Biochemist: The target is an Asp23/Gls24 family envelope stress response protein from Chloroflexota, possibly just one domain of it. The binder is an antibody Fv.

Target: MNTVNNHTAIGKPAGRVLIAPRAIASIAAAAALQTDGVAGLTDPQGPPFVLPPGEARRGVDVHVHQNDLAVDVHLIVQTGRSIADVARAAQSAVRAALSFTLDLPEPTVNIRVQGVGGR

Starting antibody: VH: EVQLVQSGAEVKKPGESLKISCKGSGYTSDGDIYAWVRQMPGKGLEWMGMILLLLSLIRYSPSFQGQVTISADKSITTAYLQWSSLKASDTAMYYCARSREFYTIEFEYWGQGTLVTVSS VL: DIVMTQTPLSSPVTLGQPASISCRSSQSLLDSKGNNRLSWLQQRPGQPPRLLIYKASNRFSGVPDRFSGSGAGTDFTLKISRVEAEDVGVYYCMQSVQQQITFGGGTKVEIK

Predicted structure:
């Protein structure tokens, strides 16, 4: 798993800094939710309900293979929006957020549209 | 034809506050990263920090952490650099630079610069 | 921090002759995707910097053929095959393999 340095750590104990998959999922979820046309995220294991924002990371699957990061983001797209355009915008947003936050070049981001609905 | 337009030159006294801006126009993206770069008179380039506009995520150079504030208003595609109390040593040219949406930090676009002069 | 060291500090060149600028990094600039995250910038007198070369060897749009970049890992070179009057200025290398961005100290190219 790749590590990300924390630039604001003051008084931190000695030790390694490790990034939990749920932190990665939270970053991806935040970026997807800021994307125009995204109604919300959804849990792929259940009905296509829009997750509450505080639970949005449940809509993100995180995969790490030999220093490569890949995430799957499960979206509900707003009614009346182009699914393809919203998906591409969300992919770009999540990729940028993960790259910036984790100091990673070009993380793999897969968008899976699970439904269409209101927010 | 991306353009970065910075706010005009400033003449200030020590202790005054200042906020300068960098407005992007043309092709824009949710993945845009804006950076601030200082160049002291006759010196090289110094990276001060950068911001991801989408989420207002900021990374500061250790040399500038706590010395300046970087912020943005994504609704008008504008990044800001701000001092609460200027010093004479802040006299420099300040550039903004922008990286494309593909997460790469290659600074394809540069603003014209904002000259800040701090003298009594 | 990744330290970027440029040589020479100054490169006086006769018009039409080649120039070569070296950049050495304290750590490898190779990322996990196989790209060398090294850029070359040009700053003409009185102007902002502009991007010449990205990912060690790719010319940015609008950059003349006489500029070329090479190298990998920790050692990189910018070459100007035939220096023209408009090539006068300061050239900087920049690493972005880490998001704590660092620049070389600059190399001044001037006509002798």
């Amino acid at each position: 798993m790749n590590t990300v340095n924390n630039h604001t750590a003051i008084g931190k104990p000695a030790g390694r800094v490790l990034i939990a998959p749920r932190a990665i999922a939270s970053i991806a979820a935040a970026a997807a939710l800021q994307t125009d046309g995204v109604a919300g995220l959804t849990d792929p294991q259940g009905p296509p309900f829009v997750l509450p924002p505080g639970e949005a990371r449940r809509g993100v699957d995180v995969h790490v293979h030999q220093n490569d990061l890949a995430v799957d983001v499960h979206l509900i797209v707003q009614t009346g929006r182009s699914i393809a355009d919203v998906a591409r915008a969300a992919q770009s947003a999540v990729r940028a957020a993960l790259s910036f936050t984790l100091d990673l070049p070009e993380p793999t981001v897969n968008i899976r549209v699970q439904g269409v609905g209101g927010r | 034809e991306v353009q970065l337009v910075q706010s005009g030159a400033e003449v200030k006294k020590p202790g005054e506050s200042l906020k300068i801006s960098c407005k992007g126009s043309g092709y824009t993206s949710d993945g845009d990263i804006y950076a601030w770069v200082r160049q002291m008179p006759g010196k090289g380039l110094e990276w001060m920090g950068m911001i991801l506009l989408l989420l207002s995520l900021i990374r500061y150079s250790p040399s500038f952490q706590g010395q300046v504030t970087i912020s943005a208003d994504k609704s008008i595609t504008t990044a800001y650099l701000q001092w609460s109390s200027l010093k004479a040593s802040d006299t420099a040219m300040y550039y903004c630079a922008r990286s494309r949406e593909f997460y790469t930090i290659e600074f394809e676009y540069w603003g014209q610069g904002t000259l800040v002069t701090v003298s009594s | 921090d990744i330290v970027m060291t440029q040589t020479p500090l100054s490169s006086p060149v006769t018009l039409g002759q080649p120039a070569s600028i070296s950049c050495r990094s304290s750590q490898s600039l190779l990322d996990s995707k196989g790209n060398n995250r090294l850029s070359w910038l040009q700053q003409r007198p009185g102007q902002p910097p502009r991007l010449l070369i990205y990912k060690a060897s790719n010319r940015f749009s609008g950059v003349p053929d006489r500029f070329s970049g090479s190298g990998a890992g920790t050692d990189f070179t910018l070459k100007i095959s035939r220096v023209e009057a408009e090539d006068v200025g300061v050239y900087y290398c920049m690493q972005s393999v880490q998001q704590q961005i660092t620049f070389g100290g600059g190399t001044k190219v001037e006509i002798k």

Where does the antibody sit?

Structural biologist: On helices around target residues 30 to 34 and 92 to 101, and on the loop carrying target Asp103, Pro105 and Glu106. Numbering is sequential along each chain. The structures and the effects of every mutation are inferred from computed predictions, not measured.

Biochemist: Each candidate is built on the best design so far, the parent, and compared with it. What does threonine in place of heavy-chain Ile51 do?

Structural biologist: Predicted binding is about the same, so the parent stays. Either residue at this CDR-H2 position only grazes target Phe100.

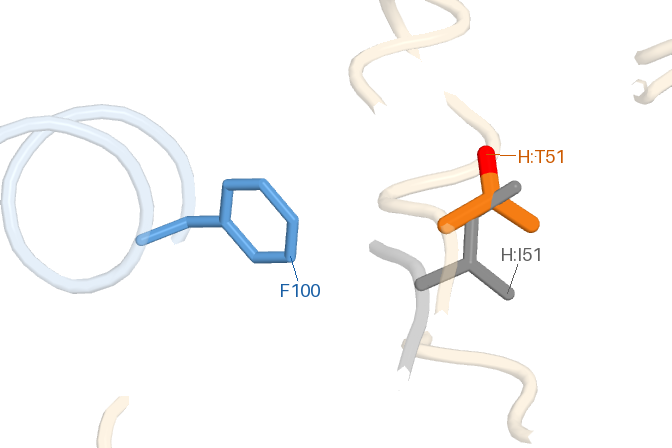
Threonine (orange) in place of heavy-chain Ile51 (gray), with target Phe100 in blue. The close-ups each come from a single predicted structure, whose polar contacts are dashed; the text counts only contacts that most of the models share.

Biochemist: And phenylalanine in place of heavy-chain Leu57?

Structural biologist: It is computed to be neutral and is not kept. The CDR-H2 leucine already rests against target Phe100. The ring preserves that contact and also reaches target Thr101, to no evident benefit.

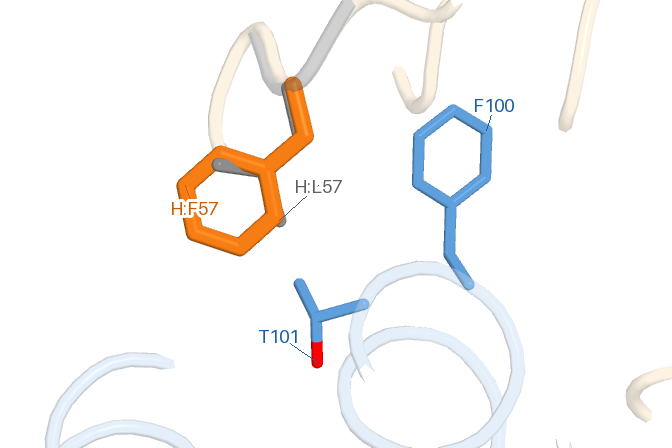
Phenylalanine in place of heavy-chain Leu57, with target Phe100 and Thr101.

Biochemist: What about serine in place of heavy-chain Leu55, with leucine in place of light-chain Asp31?

Structural biologist: That candidate is predicted to bind far worse, and both mutations are dropped. In the parent, the CDR-H2 leucine covers target Ala30, Ala31 and Gln34, while the CDR-L1 aspartate brushes target Pro105. The candidate cannot be placed reliably on the target. Losing hydrophobic cover is a plausible cause, but the two effects cannot be separated.

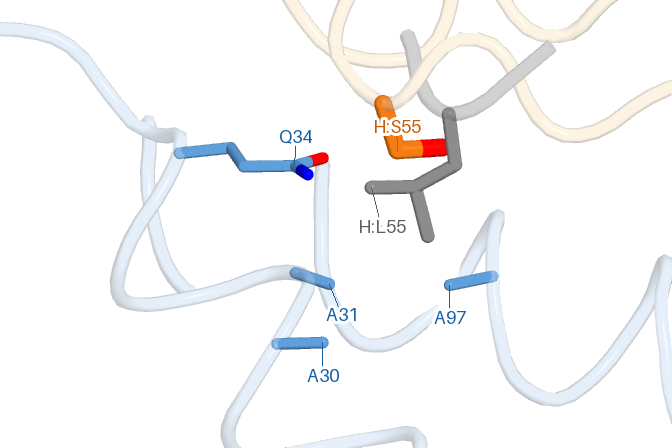
Serine in place of heavy-chain Leu55, with target Ala30, Ala31, Gln34 and Ala97.

Biochemist: Glycine in place of heavy-chain Phe102?

Structural biologist: The modelled interface improves, and this becomes the parent. The CDR-H3 ring hardly reached target Arg95, and glycine only skims target Ala96 and Ser99. The gains lie elsewhere: heavy-chain Ser29 hydrogen-bonds to target Ser92, and heavy-chain Thr104 meets target Glu106. Removing the side chain may let the loops settle more closely.

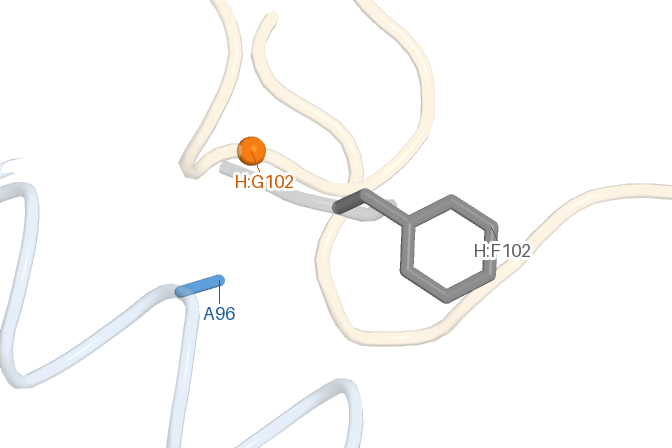
Glycine in place of heavy-chain Phe102, with target Ala96 and the old binder overlaid on the new pose.

Biochemist: Next door, what about glycine in place of heavy-chain Glu101?

Structural biologist: Predicted affinity is essentially unchanged, so glutamate stays. It has no consistent target contact in this parent, and glycine just brushes target Ser92. Heavy-chain Tyr103 loses a hydrogen bond to target Arg95, and heavy-chain Thr104 leaves target Glu106. The contacts don't explain why that costs so little.

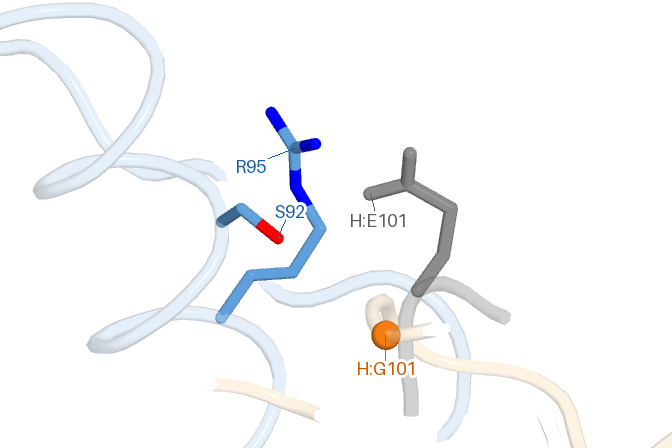
Glycine in place of heavy-chain Glu101, with target Ser92 and Arg95.

Biochemist: How does serine in place of heavy-chain Asp32 fare?

Structural biologist: Predicted binding is stronger, and the mutation is carried forward. Neither residue at this CDR-H1 position steadily touches the target, so the effect seems indirect. Heavy-chain Tyr103 gains a backbone-to-backbone hydrogen bond with target Glu106, and light-chain Arg37 comes against that glutamate. Removing a charge might help neighboring loops adjust.

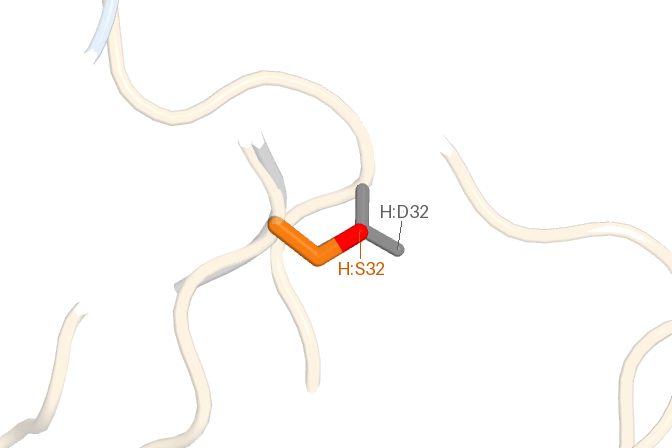
Serine in place of heavy-chain Asp32, with no target residue near enough to show.

Biochemist: Valine in place of heavy-chain Ile58?

Structural biologist: The modelled interface is much the same, and the parent stands. Both residues make only glancing contact with target Phe100 from CDR-H2, so one carbon fewer appears to matter little.

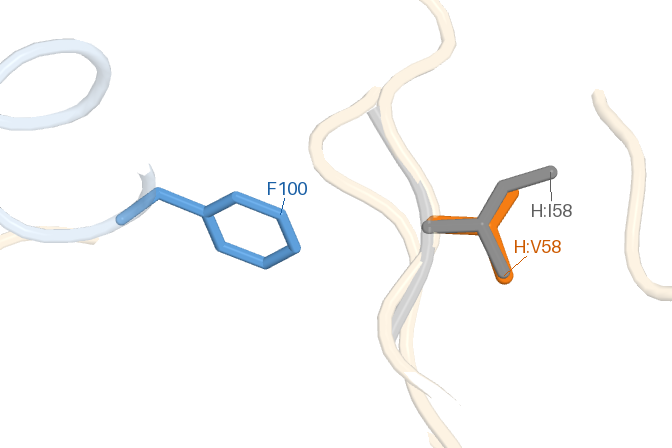
Valine in place of heavy-chain Ile58, with target Phe100.

Biochemist: What about serine in place of heavy-chain Gly31, plus glutamine in place of heavy-chain Gly102?

Structural biologist: Predicted affinity decreases sharply, so both glycines stay. They only skim the target helix, whereas the CDR-H1 serine hydrogen-bonds to target Ser92 and the glutamine presses on target Ala96. Heavy-chain Lys74 also bonds to target Gln34. However, heavy-chain Tyr103 loses its hydrogen bonds to target Arg95 and Glu106, and light-chain Arg37 leaves that glutamate. Added bulk at either position may hold these residues away.

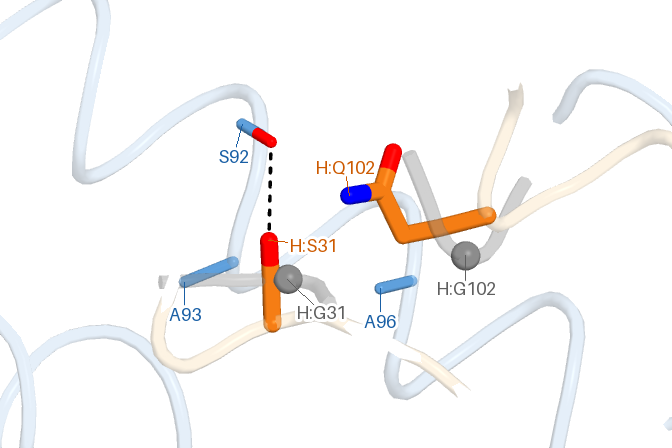
Serine in place of heavy-chain Gly31 and glutamine in place of heavy-chain Gly102, with target Ser92, Ala93 and Ala96.

Biochemist: Tryptophan in place of heavy-chain Leu52?

Structural biologist: It is computed to be highly unfavorable and is dropped. The CDR-H2 leucine nestles among target Ala96, Ala97 and Phe100. With tryptophan, no dependable arrangement of the complex emerges, perhaps because the large ring cannot fit that space.

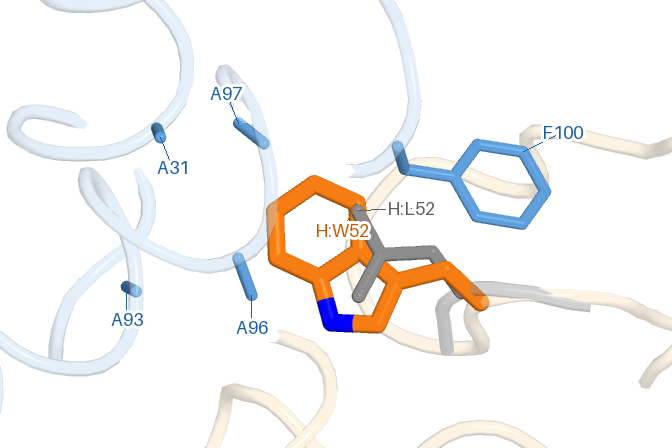
Tryptophan in place of heavy-chain Leu52, with target residues including Ala96, Ala97 and Phe100.

Biochemist: In CDR-L1, what about serine in place of light-chain Asp31 and tyrosine in place of light-chain Lys33?

Structural biologist: Predicted binding is weaker, and neither is kept. Serine still lies against target Pro105 and removes a negative charge near target Glu106. Tyrosine keeps the lysine's contacts with both, but forfeits its salt bridge to target Asp68. Target Glu106 also gains a hydrogen bond from light-chain Asn35 and loses light-chain Arg37. The missing salt bridge may outweigh the relieved repulsion, though neither mutation is isolated.

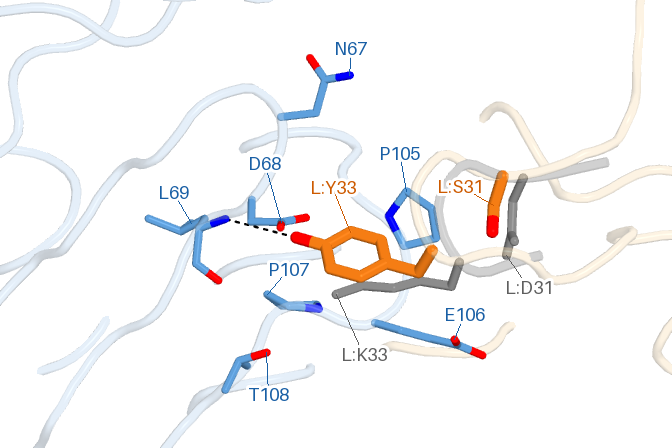
Serine in place of light-chain Asp31 and tyrosine in place of light-chain Lys33, with target residues including Asp68, Pro105 and Glu106.

Biochemist: Arginine in place of heavy-chain Tyr103?

Structural biologist: The modelled interface deteriorates, so tyrosine stays. From CDR-H3 it lies against target Arg95 and Glu106, hydrogen-bonding to the former and pairing backbones with the latter. Arginine merely grazes target Ser99, Pro105 and Glu106, possibly repelled by target Arg95. A hydrogen bond from heavy-chain Glu101 to target Ser92, present in this parent, also goes, as does the contact of light-chain Arg37 with target Glu106.

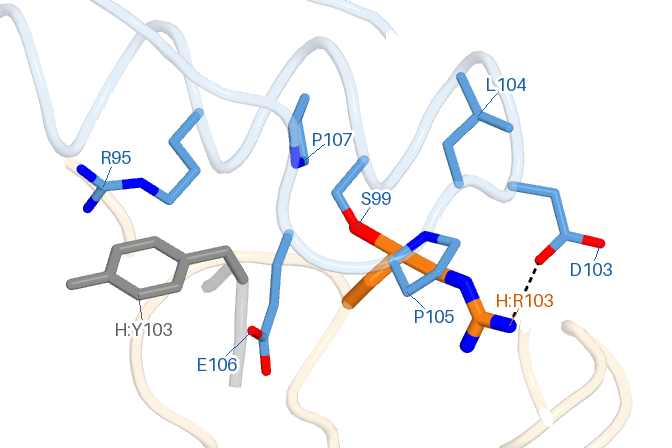
Arginine in place of heavy-chain Tyr103, with target residues including Arg95, Ser99, Pro105 and Glu106.

Biochemist: And threonine in place of heavy-chain Gly102?

Structural biologist: This candidate is predicted to bind much worse and is set aside. Where glycine made slight contact, threonine leans on target Ala96 and Phe100 and hydrogen-bonds to target Ser99 and the backbone of target Ala96. Yet its neighbors, heavy-chain Glu101 and Tyr103, lose their hydrogen bonds to the target. As with phenylalanine and glutamine here, a side chain may prevent a close fit or a backbone shape that glycine allows.

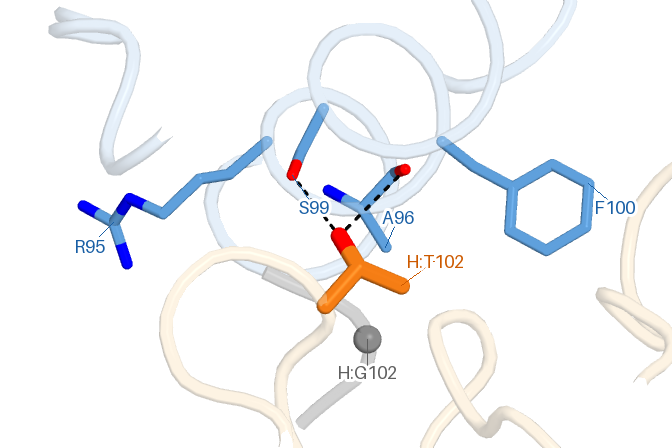
Threonine in place of heavy-chain Gly102, with target Arg95, Ala96, Ser99 and Phe100.

Biochemist: What happens with glycine in place of heavy-chain Leu52?

Structural biologist: Predicted binding is far weaker, so leucine remains. Its packing against target Ala96, Ala97 and Phe100 disappears, and glycine offers no lasting contact instead. Taken with tryptophan, this suggests a hydrophobic space that needs filling but has limited room.

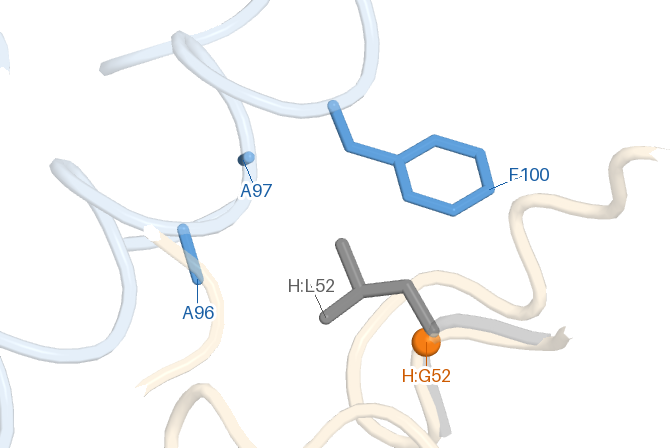
Glycine in place of heavy-chain Leu52, with target Ala96, Ala97 and Phe100.

Biochemist: Valine in place of heavy-chain Ile33, together with asparagine in place of light-chain Gln99?

Structural biologist: Predicted affinity increases, and both enter the parent. In CDR-H1, valine keeps the isoleucine's contact with target Phe100. In CDR-L3, glutamine bonded to the backbone of target Ser99 and rested against target Phe100 and Asp103. The shorter asparagine hydrogen-bonds to the backbone of target Ser99 and Phe100, and to target Asp103. Heavy-chain Arg59 gains a salt bridge to that aspartate, and heavy-chain Lys74, in the framework, bonds to target Gln34. This polar network may explain the gain, but the credit belongs to the pair.

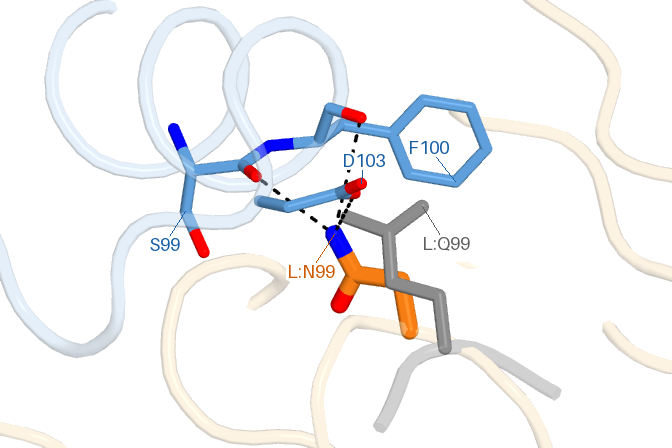
Asparagine in place of light-chain Gln99, with target Ser99, Phe100 and Asp103.

Biochemist: What about asparagine in place of heavy-chain Ser99?

Structural biologist: The modelled interface deteriorates severely, and serine is retained. Neither residue has a stable target contact, so direct interactions don't explain it. Heavy-chain Glu101 loses its bond to target Ser92, while target Glu106 loses its backbone bond with heavy-chain Tyr103 and its contact with heavy-chain Thr104. A larger residue at the base of CDR-H3 may distort the loop.

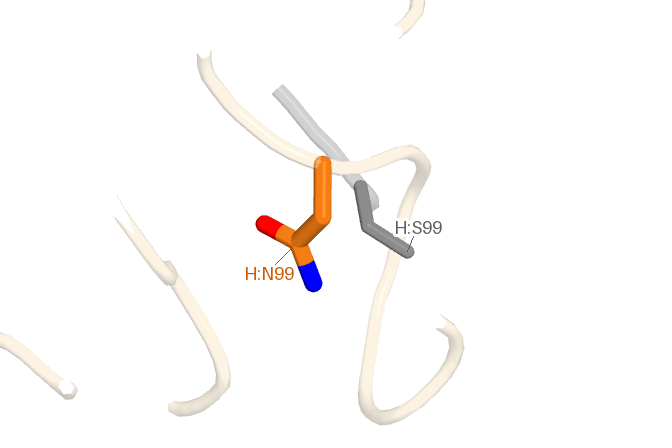
Asparagine in place of heavy-chain Ser99, with no target residue near enough to show.

Biochemist: Tyrosine in place of both heavy-chain Arg59 and heavy-chain Gly102?

Structural biologist: The pair is computed to be strongly unfavorable and is not kept. The CDR-H2 arginine lay against target Phe100, bonded to its backbone and formed a salt bridge with target Asp103. Its replacement bonds to the backbone of target Thr101. The CDR-H3 tyrosine meets target Ile27, Ala30 and Ala97, whereas glycine skimmed target Ala96 and Ser99. The antibody shifts, parting heavy-chain Leu52 from target Ala97 and heavy-chain Leu54 from target Ala31 and Gln34. Either mutation could be responsible.

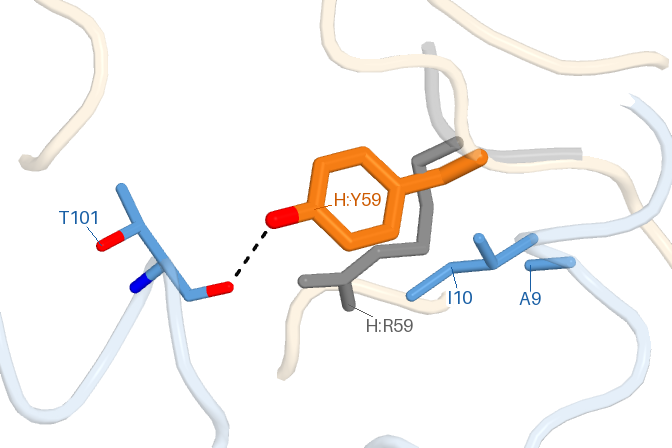
Tyrosine in place of heavy-chain Arg59, with target Ala9, Ile10 and Thr101 and the old binder overlaid on the new pose.

Biochemist: Methionine in place of heavy-chain Leu54, with asparagine in place of heavy-chain Thr104?

Structural biologist: Predicted affinity decreases, so the parent stands. In CDR-H2, methionine keeps target Gln34 and Ala93 but loses target Ala31. In CDR-H3, asparagine keeps the contact with target Glu106 and adds a hydrogen bond. Heavy-chain Tyr103 now touches target Ala96 but loses its backbone bond with target Glu106. Target Asp103 gains contact with light-chain Gln98 but loses its bond to light-chain Asn99. These seem poor trades, though neither mutation can be blamed alone.

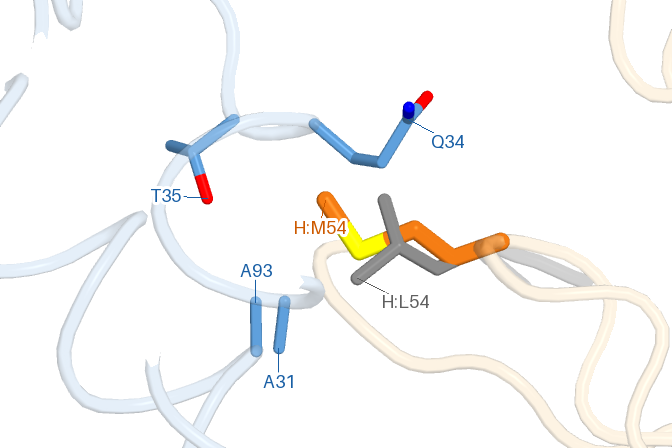
Methionine in place of heavy-chain Leu54, with target Ala31, Gln34, Thr35 and Ala93.

Biochemist: Which candidate is best overall?

Structural biologist: The one with serine in place of heavy-chain Asp32, valine in place of heavy-chain Ile33, glycine in place of heavy-chain Phe102 and asparagine in place of light-chain Gln99. It is predicted to bind far better than the starting antibody, with a confidently modelled interface.

Its sequence: VH: EVQLVQSGAEVKKPGESLKISCKGSGYTSDGSVYAWVRQMPGKGLEWMGMILLLLSLIRYSPSFQGQVTISADKSITTAYLQWSSLKASDTAMYYCARSREGYTIEFEYWGQGTLVTVSS VL: DIVMTQTPLSSPVTLGQPASISCRSSQSLLDSKGNNRLSWLQQRPGQPPRLLIYKASNRFSGVPDRFSGSGAGTDFTLKISRVEAEDVGVYYCMQSVQNQITFGGGTKVEIK

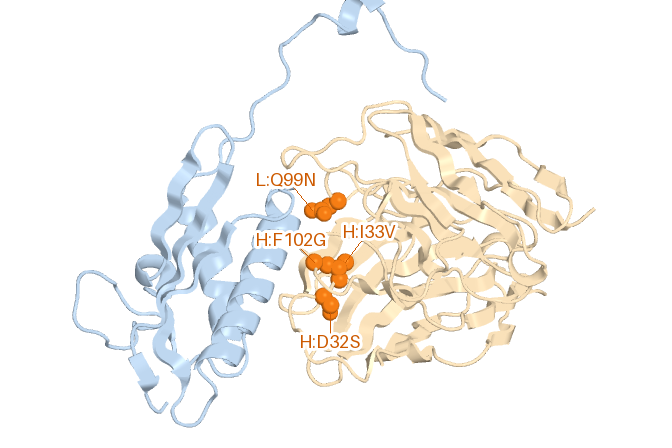
The whole final complex, with the target pale blue, the binder pale orange and side chains that differ from the start as orange spheres.

Biochemist: So what does this target want from a binder?

Structural biologist: The predictions favor medium-sized hydrophobic side chains on its helices. Heavy-chain Val33, Met50, Leu52 and Leu57 surround target Phe100, while heavy-chain Leu54 and Leu55 cover the alanine-rich surface beside it. Heavy-chain positions 51, 57 and 58 tolerate the mutations tried.

Around that core, they favor positive charges facing the target's acids: heavy-chain Arg59 at target Asp103, light-chain Lys33 at target Asp68, and light-chain Arg37 and Lys55 at target Glu106. Heavy-chain Tyr103 and light-chain Asn99 supply hydrogen bonds to both backbone and side chains.

They also favor small residues that appear to position the loops: glycine at heavy-chain 102 and serine at heavy-chain 32 and 99. They argue against emptying or overfilling the space around heavy-chain Leu52, putting arginine at heavy-chain 103, and adding a local contact at the expense of the hydrogen bonds that CDR-H3 already makes.